Design review: a small helical binder against a SitI3 family protein

The target is a SitI3 family protein from Archangiaceae, and the sequence shown may be one domain of it.

Target sequence: MSLDYEFCVASDSDPQDVLNLVMAELGLTVKISRSADGNYEDVVGPGFLAYAYSMPSPVRMLYKESLDIEPKLAVHFTLSYDPVPGEWQKAVASMLRGVLAVVREEQGDAVLVFNGDYVLLLRREGHLVLDGNSGLWNPERLSLVAMPYTLEKLPTM

Starting binder, the first reference: NRLIRKRIKYIKEIMENYPISKELREKFEEIIKARDFKSAREFHKELIKLLKEIEKEVEELKKQ

Predicted starting complex, target first:
């Protein structure tokens, strides 16, 4: 069973460069970086697989309609559901470290969505909001943020 | 997976509202038929590729 998170940001960067930033935050170097012919090469992280892509307009419109943001690229994370809860929690923390590194480095609107519905992080017009309802943002994870934010109930997509 | 279901639903809505080519409609059907032979991650990648092709056709239609 897999858990899917999608991080999206309004950025003119090459999606692969954003993925490289995620992996560099985790102390990893992406061995092969390619964007030829539109292939989406998976990168292995701590307890997750990730790939990045430029968002086609139909995908961007979903975010525009639901959240009034227009991201241009995405990093898709696939985490394995593990019956050993500590391993899953470590994978989530690692993903959040990578996501937050991009949020700090990029200026545009951004969003992290779980399973296509649940908004966990939203930056709109320079205001970073973290979901206060899900329990994702415990004190340890909040300490990773290292920038101004509010905790609020975020809309469902 | 709700992300995948939402992407499929959106493609269907585009297919209903735009005269998308027969070639892309057939490709969508092939992707859906192959769903059980792919991981959710691989399937999602195929949907994104198709959406990029649909984007090109929609842009061409808007020029007319």
């Amino acid at each position: 069973m897999s858990l899917d998170y999608e991080f999206c940001v309004a950025s003119d960067s090459d999606p692969q460069d954003v993925l490289n930033l995620v992996m560099a935050e985790l102390g990893l170097t992406v061995k092969i970086s390619r964007s030829a012919d539109g292939n989406y090469e998976d990168v292995v992280g701590p307890g997750f697989l990730a790939y990045a892509y430029s968002m086609p307009s139909p995908v961007r419109m979903l975010y525009k309609e639901s959240l009034d943001i227009e991201p241009k690229l995405a990093v898709h994370f696939t985490l394995s559901y593990d019956p050993v809860p500590g391993e899953w929690q470590k994978a989530v923390a690692s993903m959040l470290r990578g996501v937050l590194a991009v949020v700090r480095e990029e200026q545009g609107d951004a969003v992290l969505v779980f399973n296509g519905d649940y908004v966990l992080l939203l930056r709109r017009e320079g205001h970073l909001v973290l979901d206060g309802n899900s329990g994702l943002w415990n004190p340890e994870r909040l300490s990773l943020v290292a920038m101004p934010y509010t905790l609020e109930k975020l809309p469902t997509m | 997976n709700r992300l995948i279901r939402k992407r499929i639903k959106y493609i269907k809505e585009i297919m209903e509202n735009y005269p998308i080519s027969k070639e892309l409609r057939e490709k969508f059907e092939e992707i859906i038929k192959a769903r059980d032979f792919k991981s959710a991650r691989e399937f999602h990648k195929e949907l994104i590729k198709l959406l990029k092709e649909i984007e090109k056709e929609v842009e061409e239609l808007k020029k007319q």

Every structure here is a computed model, and every stated effect on binding comes from a computational score of the interface, not from an experiment.

1. The first mutant carries E55D, near the end of the binder's helix 3. In the reference, E55 lies against the target's P56, hydrogen-bonds to the side chain and backbone of S57, and forms a salt bridge with R60. So, the E55D variant versus the reference: the two are predicted to bind about the same, and E55 stays. D55 keeps both S57 hydrogen bonds and the P56 contact but no longer pairs with R60. The shorter acid probably falls short of that arginine, a loss the prediction seems to tolerate.

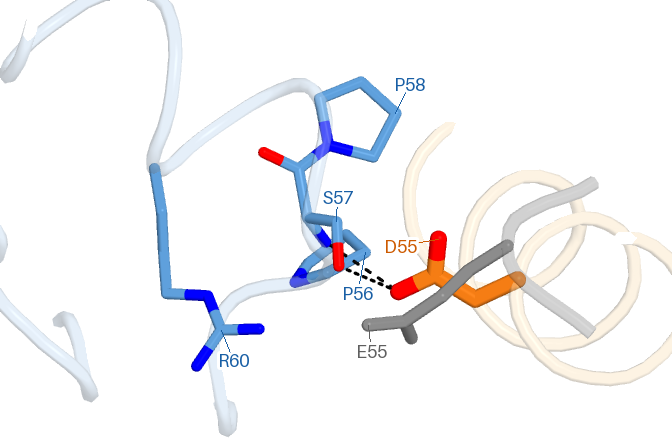
E55D beside the target's P56, S57, P58 and R60, with the old side chain gray, the new one orange and the target's residues blue. Only one of the repeated predictions is pictured each time, with dashes for its possible hydrogen bonds; only those that persist from model to model count as bonds in the text.

2. The next swap is R41M, early in helix 3. R41 sits against the target's D42, L49 and Y51 and forms a salt bridge with D42. Owing to R41M, the complex is predicted to stay about as it was, and the reference keeps R41. M41 gives up the charge pair and rests on L49, A50, Y51 and H76, while the binder's H44 gains contact with Y51. Methionine's nonpolar contacts may make up for the lost salt bridge.

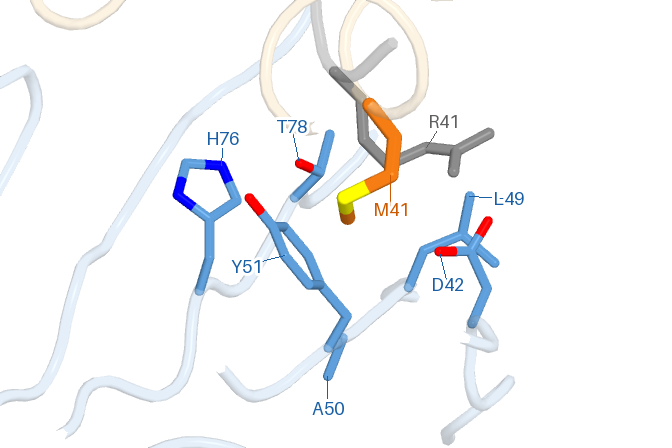
R41M beside the target's D42, L49, A50, Y51, H76 and T78.

3. This mutant tests L51Q, in the second half of helix 3. L51 is a greasy side chain set against two target prolines, P56 and P58. L51Q probably impairs binding, according to the model, and L51 is retained. The prediction does not settle on a reliable placement for this mutant, so no new contacts can be read from it. The loss of a nonpolar side chain beside the prolines is an obvious suspect, but the contacts alone do not establish it.

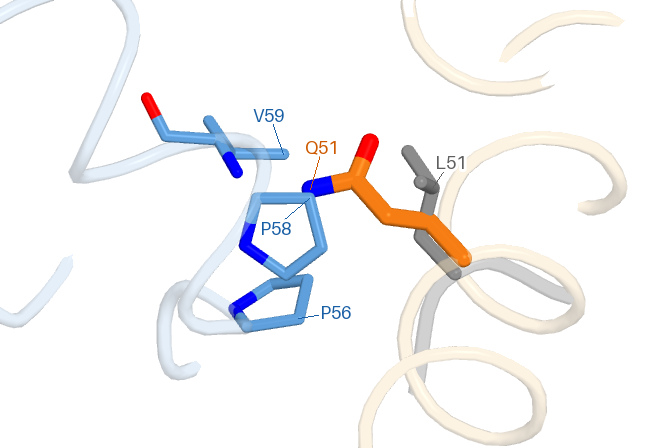
L51Q beside the target's P56, P58 and V59, with the variant laid onto the earlier design's pose.

4. The same position now takes an acid, L51D, replacing the leucine that touches P56 and P58. Predicted direction for binding to the target: essentially none, so the reference is unchanged. D51 still touches P56 but not P58. At the other end of the interface, N1 trades its hydrogen bond to D4 for one to the backbone of N115. R2 hydrogen-bonds to T156 and, through its own backbone, to D117, while K6 loses its hydrogen bond to the G116 backbone and its salt bridge with D117. Why aspartate is tolerated where glutamine is not remains unexplained, so polarity alone cannot be the rule here.

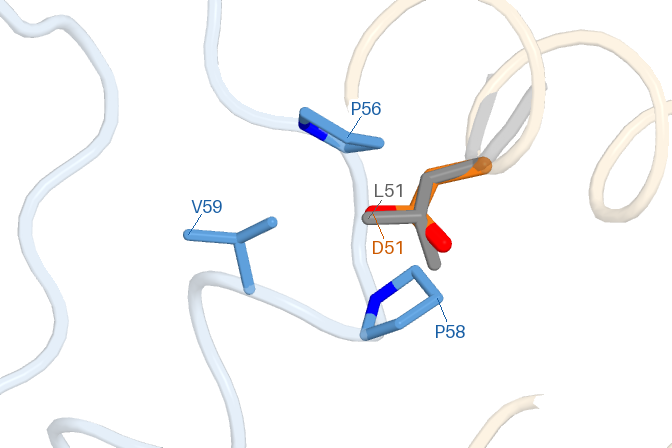
L51D beside the target's P56, P58 and V59.

5. Back at position 55, the swap is E55N, which removes the charge and shortens the side chain. The glutamate it replaces contacts P56, S57 and R60. E55N, when placed in the reference, is predicted to leave binding about where it was, and it is not carried forward. N55 touches only P58, and the binder's R7 loses its hydrogen bond to the target's Y53. The glutamate's polar contacts therefore look helpful at most, not essential.

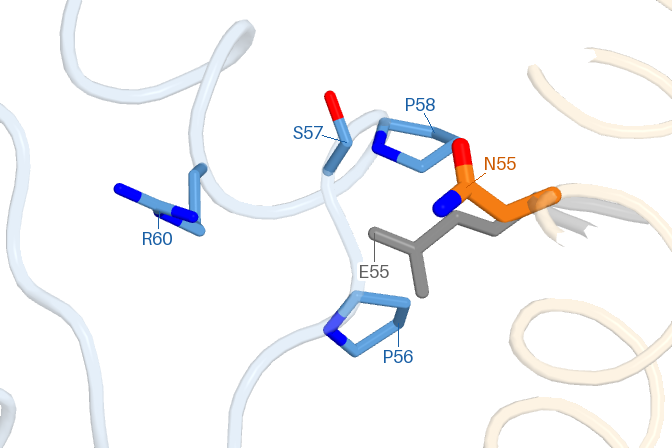
E55N beside the target's P56, S57, P58 and R60.

6. E55K puts a positive charge where the reference has a negative one, again facing P56, S57 and R60. E55K may render the binder less potent than the reference, by the model's estimate, and the glutamate remains. No dependable pose emerges, so the new contacts are unknown. A likely reason is charge: lysine would sit near the target's positively charged R60, where glutamate, aspartate and asparagine would not be repelled.

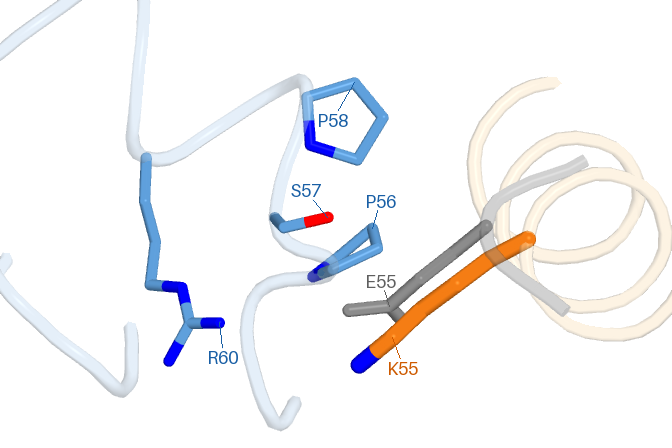
E55K beside the target's P56, S57, P58 and R60.

7. The next mutant has K49N, midway along helix 3. K49 makes one listed contact, lying against the target's Y40. So, the K49N variant versus the reference: predicted binding is about equal, and K49 stays. N49 still touches Y40 and adds a hydrogen bond to the target's N39. That new polar contact may offset the loss of lysine's length and charge.

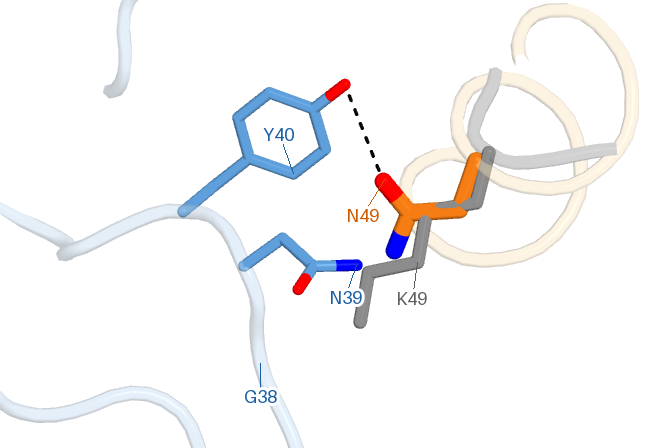
K49N beside the target's G38, N39 and Y40.

8. E55Q keeps the glutamate's length but removes its charge. The reference side chain contacts P56, hydrogen-bonds to S57 and pairs with R60. Owing to E55Q, the modelled complex holds about as before, with no change to the reference. Q55 retains the P56 contact and both S57 hydrogen bonds, losing only the salt bridge. This suggests that a negative charge is not required here.

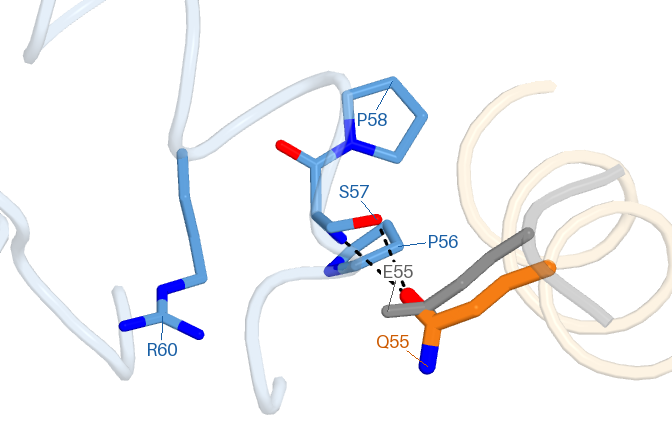
E55Q beside the target's P56, S57, P58 and R60.

9. L51I exchanges one nonpolar side chain for another of the same size but different branching, against P56 and P58. L51I probably makes little difference to binding, as predicted, and L51 is kept. I51 touches the same two prolines. Elsewhere, R7 loses its hydrogen bond to Y53, Y10 its contact with L62, and I14 its contact with P58. Preserved nonpolar contact at position 51 may explain the steady result, though the losses in helix 1 leave some doubt.

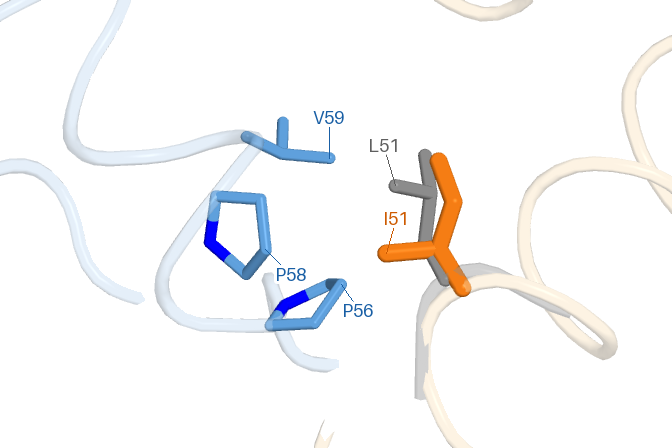
L51I beside the target's P56, P58 and V59.

10. L3Q moves attention to the start of helix 1, where L3 rests against the target's G116. Predicted direction for binding to the target: close to none, and L3 stays in the reference. Q3 leaves G116 and hydrogen-bonds to E6, while the binder's R41 gains a hydrogen bond to T78. The polar contacts may compensate for the lost nonpolar one.

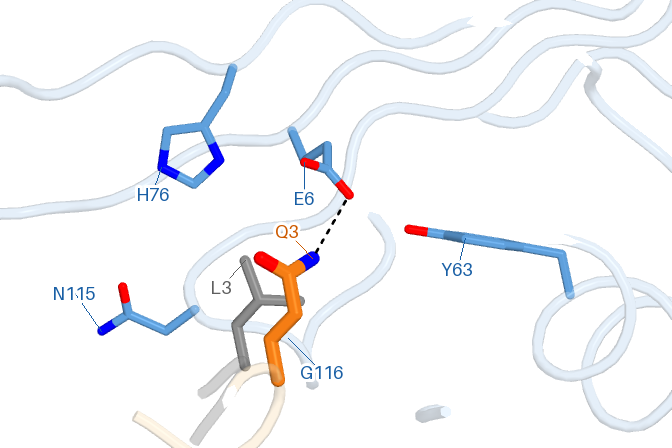
L3Q beside the target's E6, Y63, H76, N115 and G116.

11. K45E reverses a charge in helix 3. K45 forms a salt bridge with the target's D42, hydrogen-bonds to the backbone of Y40 and lies against Y51. K45E, when placed in the reference, is predicted to shift binding unfavorably, so the lysine remains. The model gives no trustworthy pose from which to read new contacts. Glutamate would bring a negative charge toward D42, and repulsion is the likely problem.

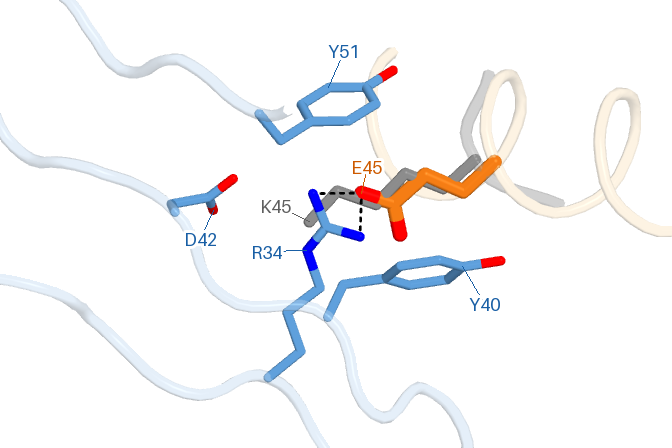
K45E beside the target's R34, Y40, D42 and Y51.

12. E55R returns to the glutamate that contacts P56, S57 and R60, replacing it with a large, positively charged side chain. E55R may render the binder less potent than the reference, the model suggests, and it is not adopted. Its placement is again too uncertain to list contacts. The result matches that of lysine at this site and supports the same inference: a positive charge is unwelcome near R60.

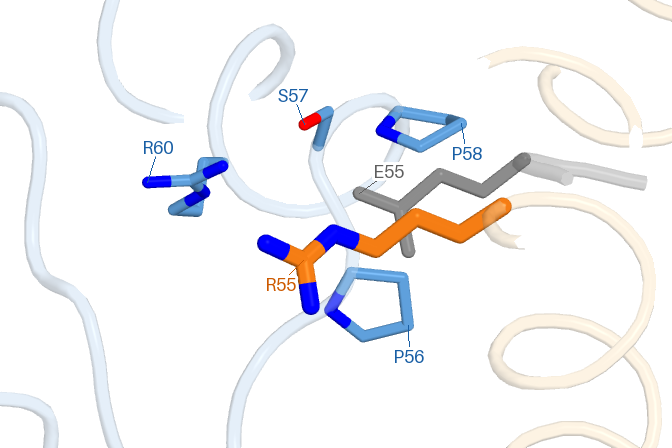
E55R beside the target's P56, S57, P58 and R60.

13. Y10R falls in the middle of helix 1, where Y10 lies against the target's P58 and L62. So, the Y10R variant versus the reference: the mutant is predicted to bind far tighter, and R10 enters the reference. R10 keeps contact with P58 and L62, hydrogen-bonds to the backbone of P58 and forms a salt bridge with E65. R7 loses its hydrogen bond to Y53. The likely gain is a positive charge that can pair with E65, which tyrosine cannot do.

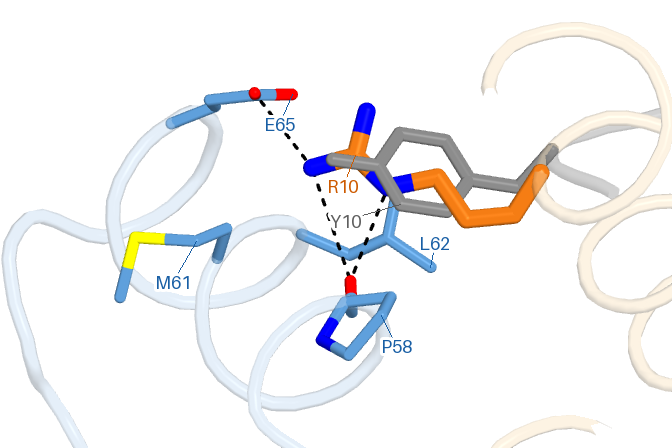
Y10R beside the target's P58, M61, L62 and E65.

14. With R10 in place, the next mutant adds K49R. K49 still does little more than lie against Y40. Owing to K49R, the complex is predicted to strengthen, and R49 joins R10 in the reference. R49 keeps the Y40 contact and hydrogen-bonds to the backbone of G38, while H44 loses its contact with H76. The larger arginine, with more hydrogen-bonding capacity, probably accounts for the added contact.

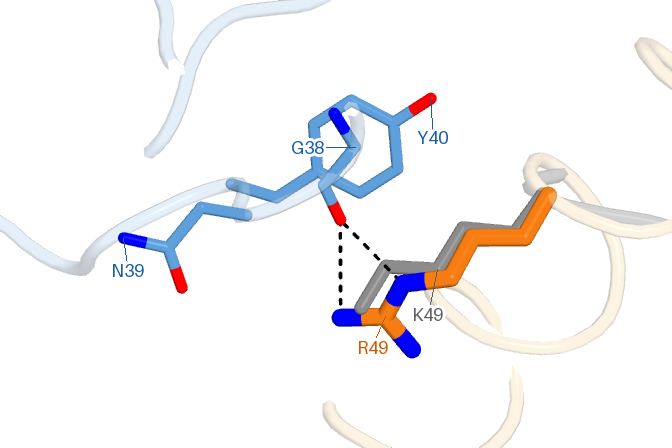
K49R beside the target's G38, N39 and Y40.

15. E42D shortens an acid in helix 3. The binder's E42 sits near the target's D42, two like charges close together. E42D probably impairs binding, by prediction, and E42 is kept. The binder's new D42 has no steady contact with the target. Nearby, I48 loses its contact with Y40, and R49 loses its hydrogen bond to the G38 backbone. Those losses may contribute, since easing the like-charge contact brings no predicted benefit.

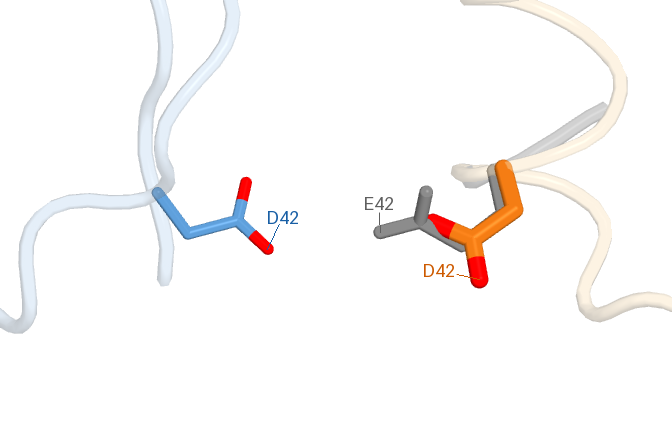
E42D on the binder beside the target's own D42.

16. E16A lies toward the end of helix 1, at a residue with no steady target contact. Predicted direction for binding to the target: steeply downward, so E16 remains. A16 touches nothing on the target either, but contacts shift elsewhere. N1 loses its hydrogen bond to D4, R2 its salt bridge with D117, and L3 swaps G116 for D117. R7 gains contact with L62 and a hydrogen bond to Y63. The contacts do not show why a distant swap should cost so much.

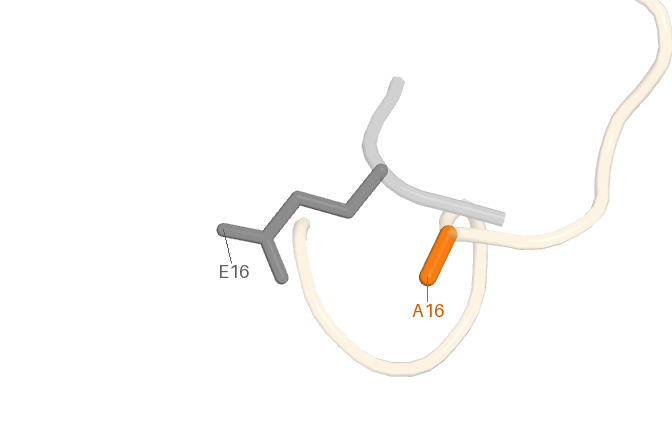
E16A on the binder, with no target residue close enough to be drawn.

17. L51I is tried again, now with R10 and R49 present. L51 still rests against P56 and P58. L51I, when placed in this reference, is predicted to shift binding unfavorably, and the leucine stays. I51 touches both prolines and also V59, and R7 gains contact with L62, while E55 loses its hydrogen bond to the S57 side chain. Those contacts do not clearly explain the drop, which did not appear in the earlier background.

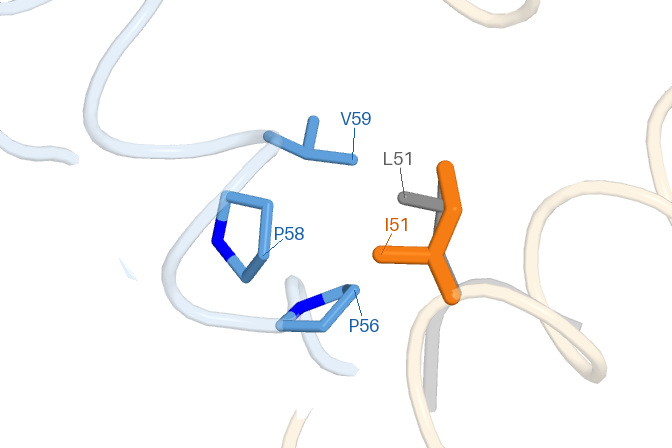
L51I beside the target's P56, P58 and V59, in the background with R10 and R49.

18. K45R preserves the positive charge at position 45. K45 hydrogen-bonds to the Y40 backbone, forms a salt bridge with D42 and lies against Y40 and Y51. K45R may render the binder far less potent than the reference, according to the prediction, and K45 is retained. R45 keeps the hydrogen bond, the salt bridge and the Y51 contact, but moves from the Y40 side chain to E41. R41 loses contact with D42, I48 loses Y40, and H44 gains H76. The bulkier arginine may disturb its neighbors, since charge alone does not explain the result.

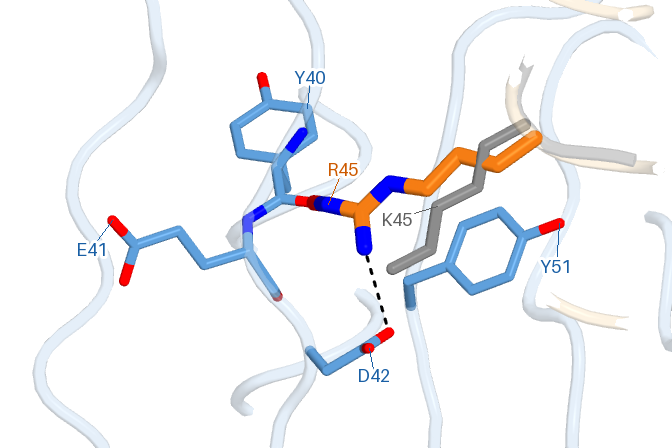
K45R beside the target's Y40, E41, D42 and Y51.

19. L3Y places an aromatic side chain at the start of helix 1, where L3 now touches E6 and G116. So, the L3Y variant versus the reference: they are predicted to bind about the same, and L3 stays. Y3 reaches D4, E6, H76, N115 and G116, and hydrogen-bonds to the backbones of E6, V113 and G116. R2 also gains contact with G116. Why so many added contacts bring no predicted gain is unclear.

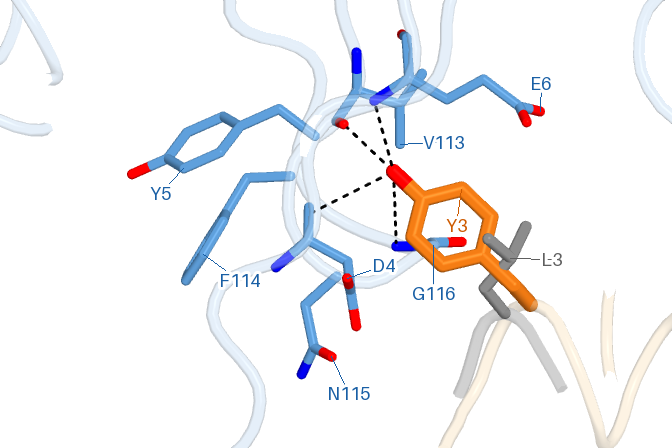
L3Y beside the target's D4, Y5, E6, V113, F114, N115 and G116.

The overall best is the reference carrying Y10R and K49R together, predicted to bind far better than the starting binder.

Final binder: NRLIRKRIKRIKEIMENYPISKELREKFEEIIKARDFKSAREFHKELIRLLKEIEKEVEELKKQ

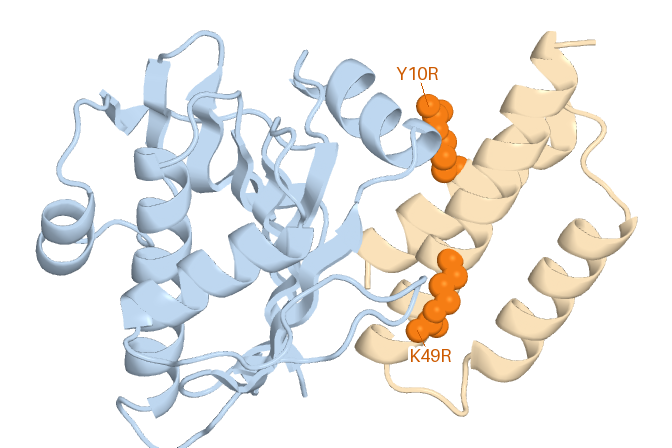
The whole final complex, with the target pale blue, the binder pale orange and the side chains that differ from the start shown as orange spheres.

What this target wants from a binder, as far as the predictions favor anything, is positive charge in the right places. Position 10 gives the clearest case: arginine can pair with E65 while still touching P58 and L62. At position 49, arginine is favored beside Y40 and G38, while asparagine merely matches lysine. Position 45 calls for lysine specifically. Glutamate there would face D42, and even arginine, which keeps the D42 salt bridge, is predicted to be much worse.

Position 55, near S57 and R60, accepts acidic or neutral polar side chains, but both positively charged ones are predicted to weaken binding. At position 51, beside P56 and P58, leucine is the safest choice. Glutamine is disfavored, aspartate is tolerated in the starting background, and isoleucine is neutral there but worse once R10 and R49 are present.

Positions 3 and 41 look more forgiving, as leucine, glutamine and tyrosine at the first, and arginine and methionine at the second, come out about level. Glutamate is best left alone at positions 42 and 16. The second makes no steady contact with the target, yet its change to alanine carries a large predicted cost, so a residue that looks idle is not necessarily free to change. Nor does a longer list of contacts guarantee tighter predicted binding, as tyrosine at position 3 shows.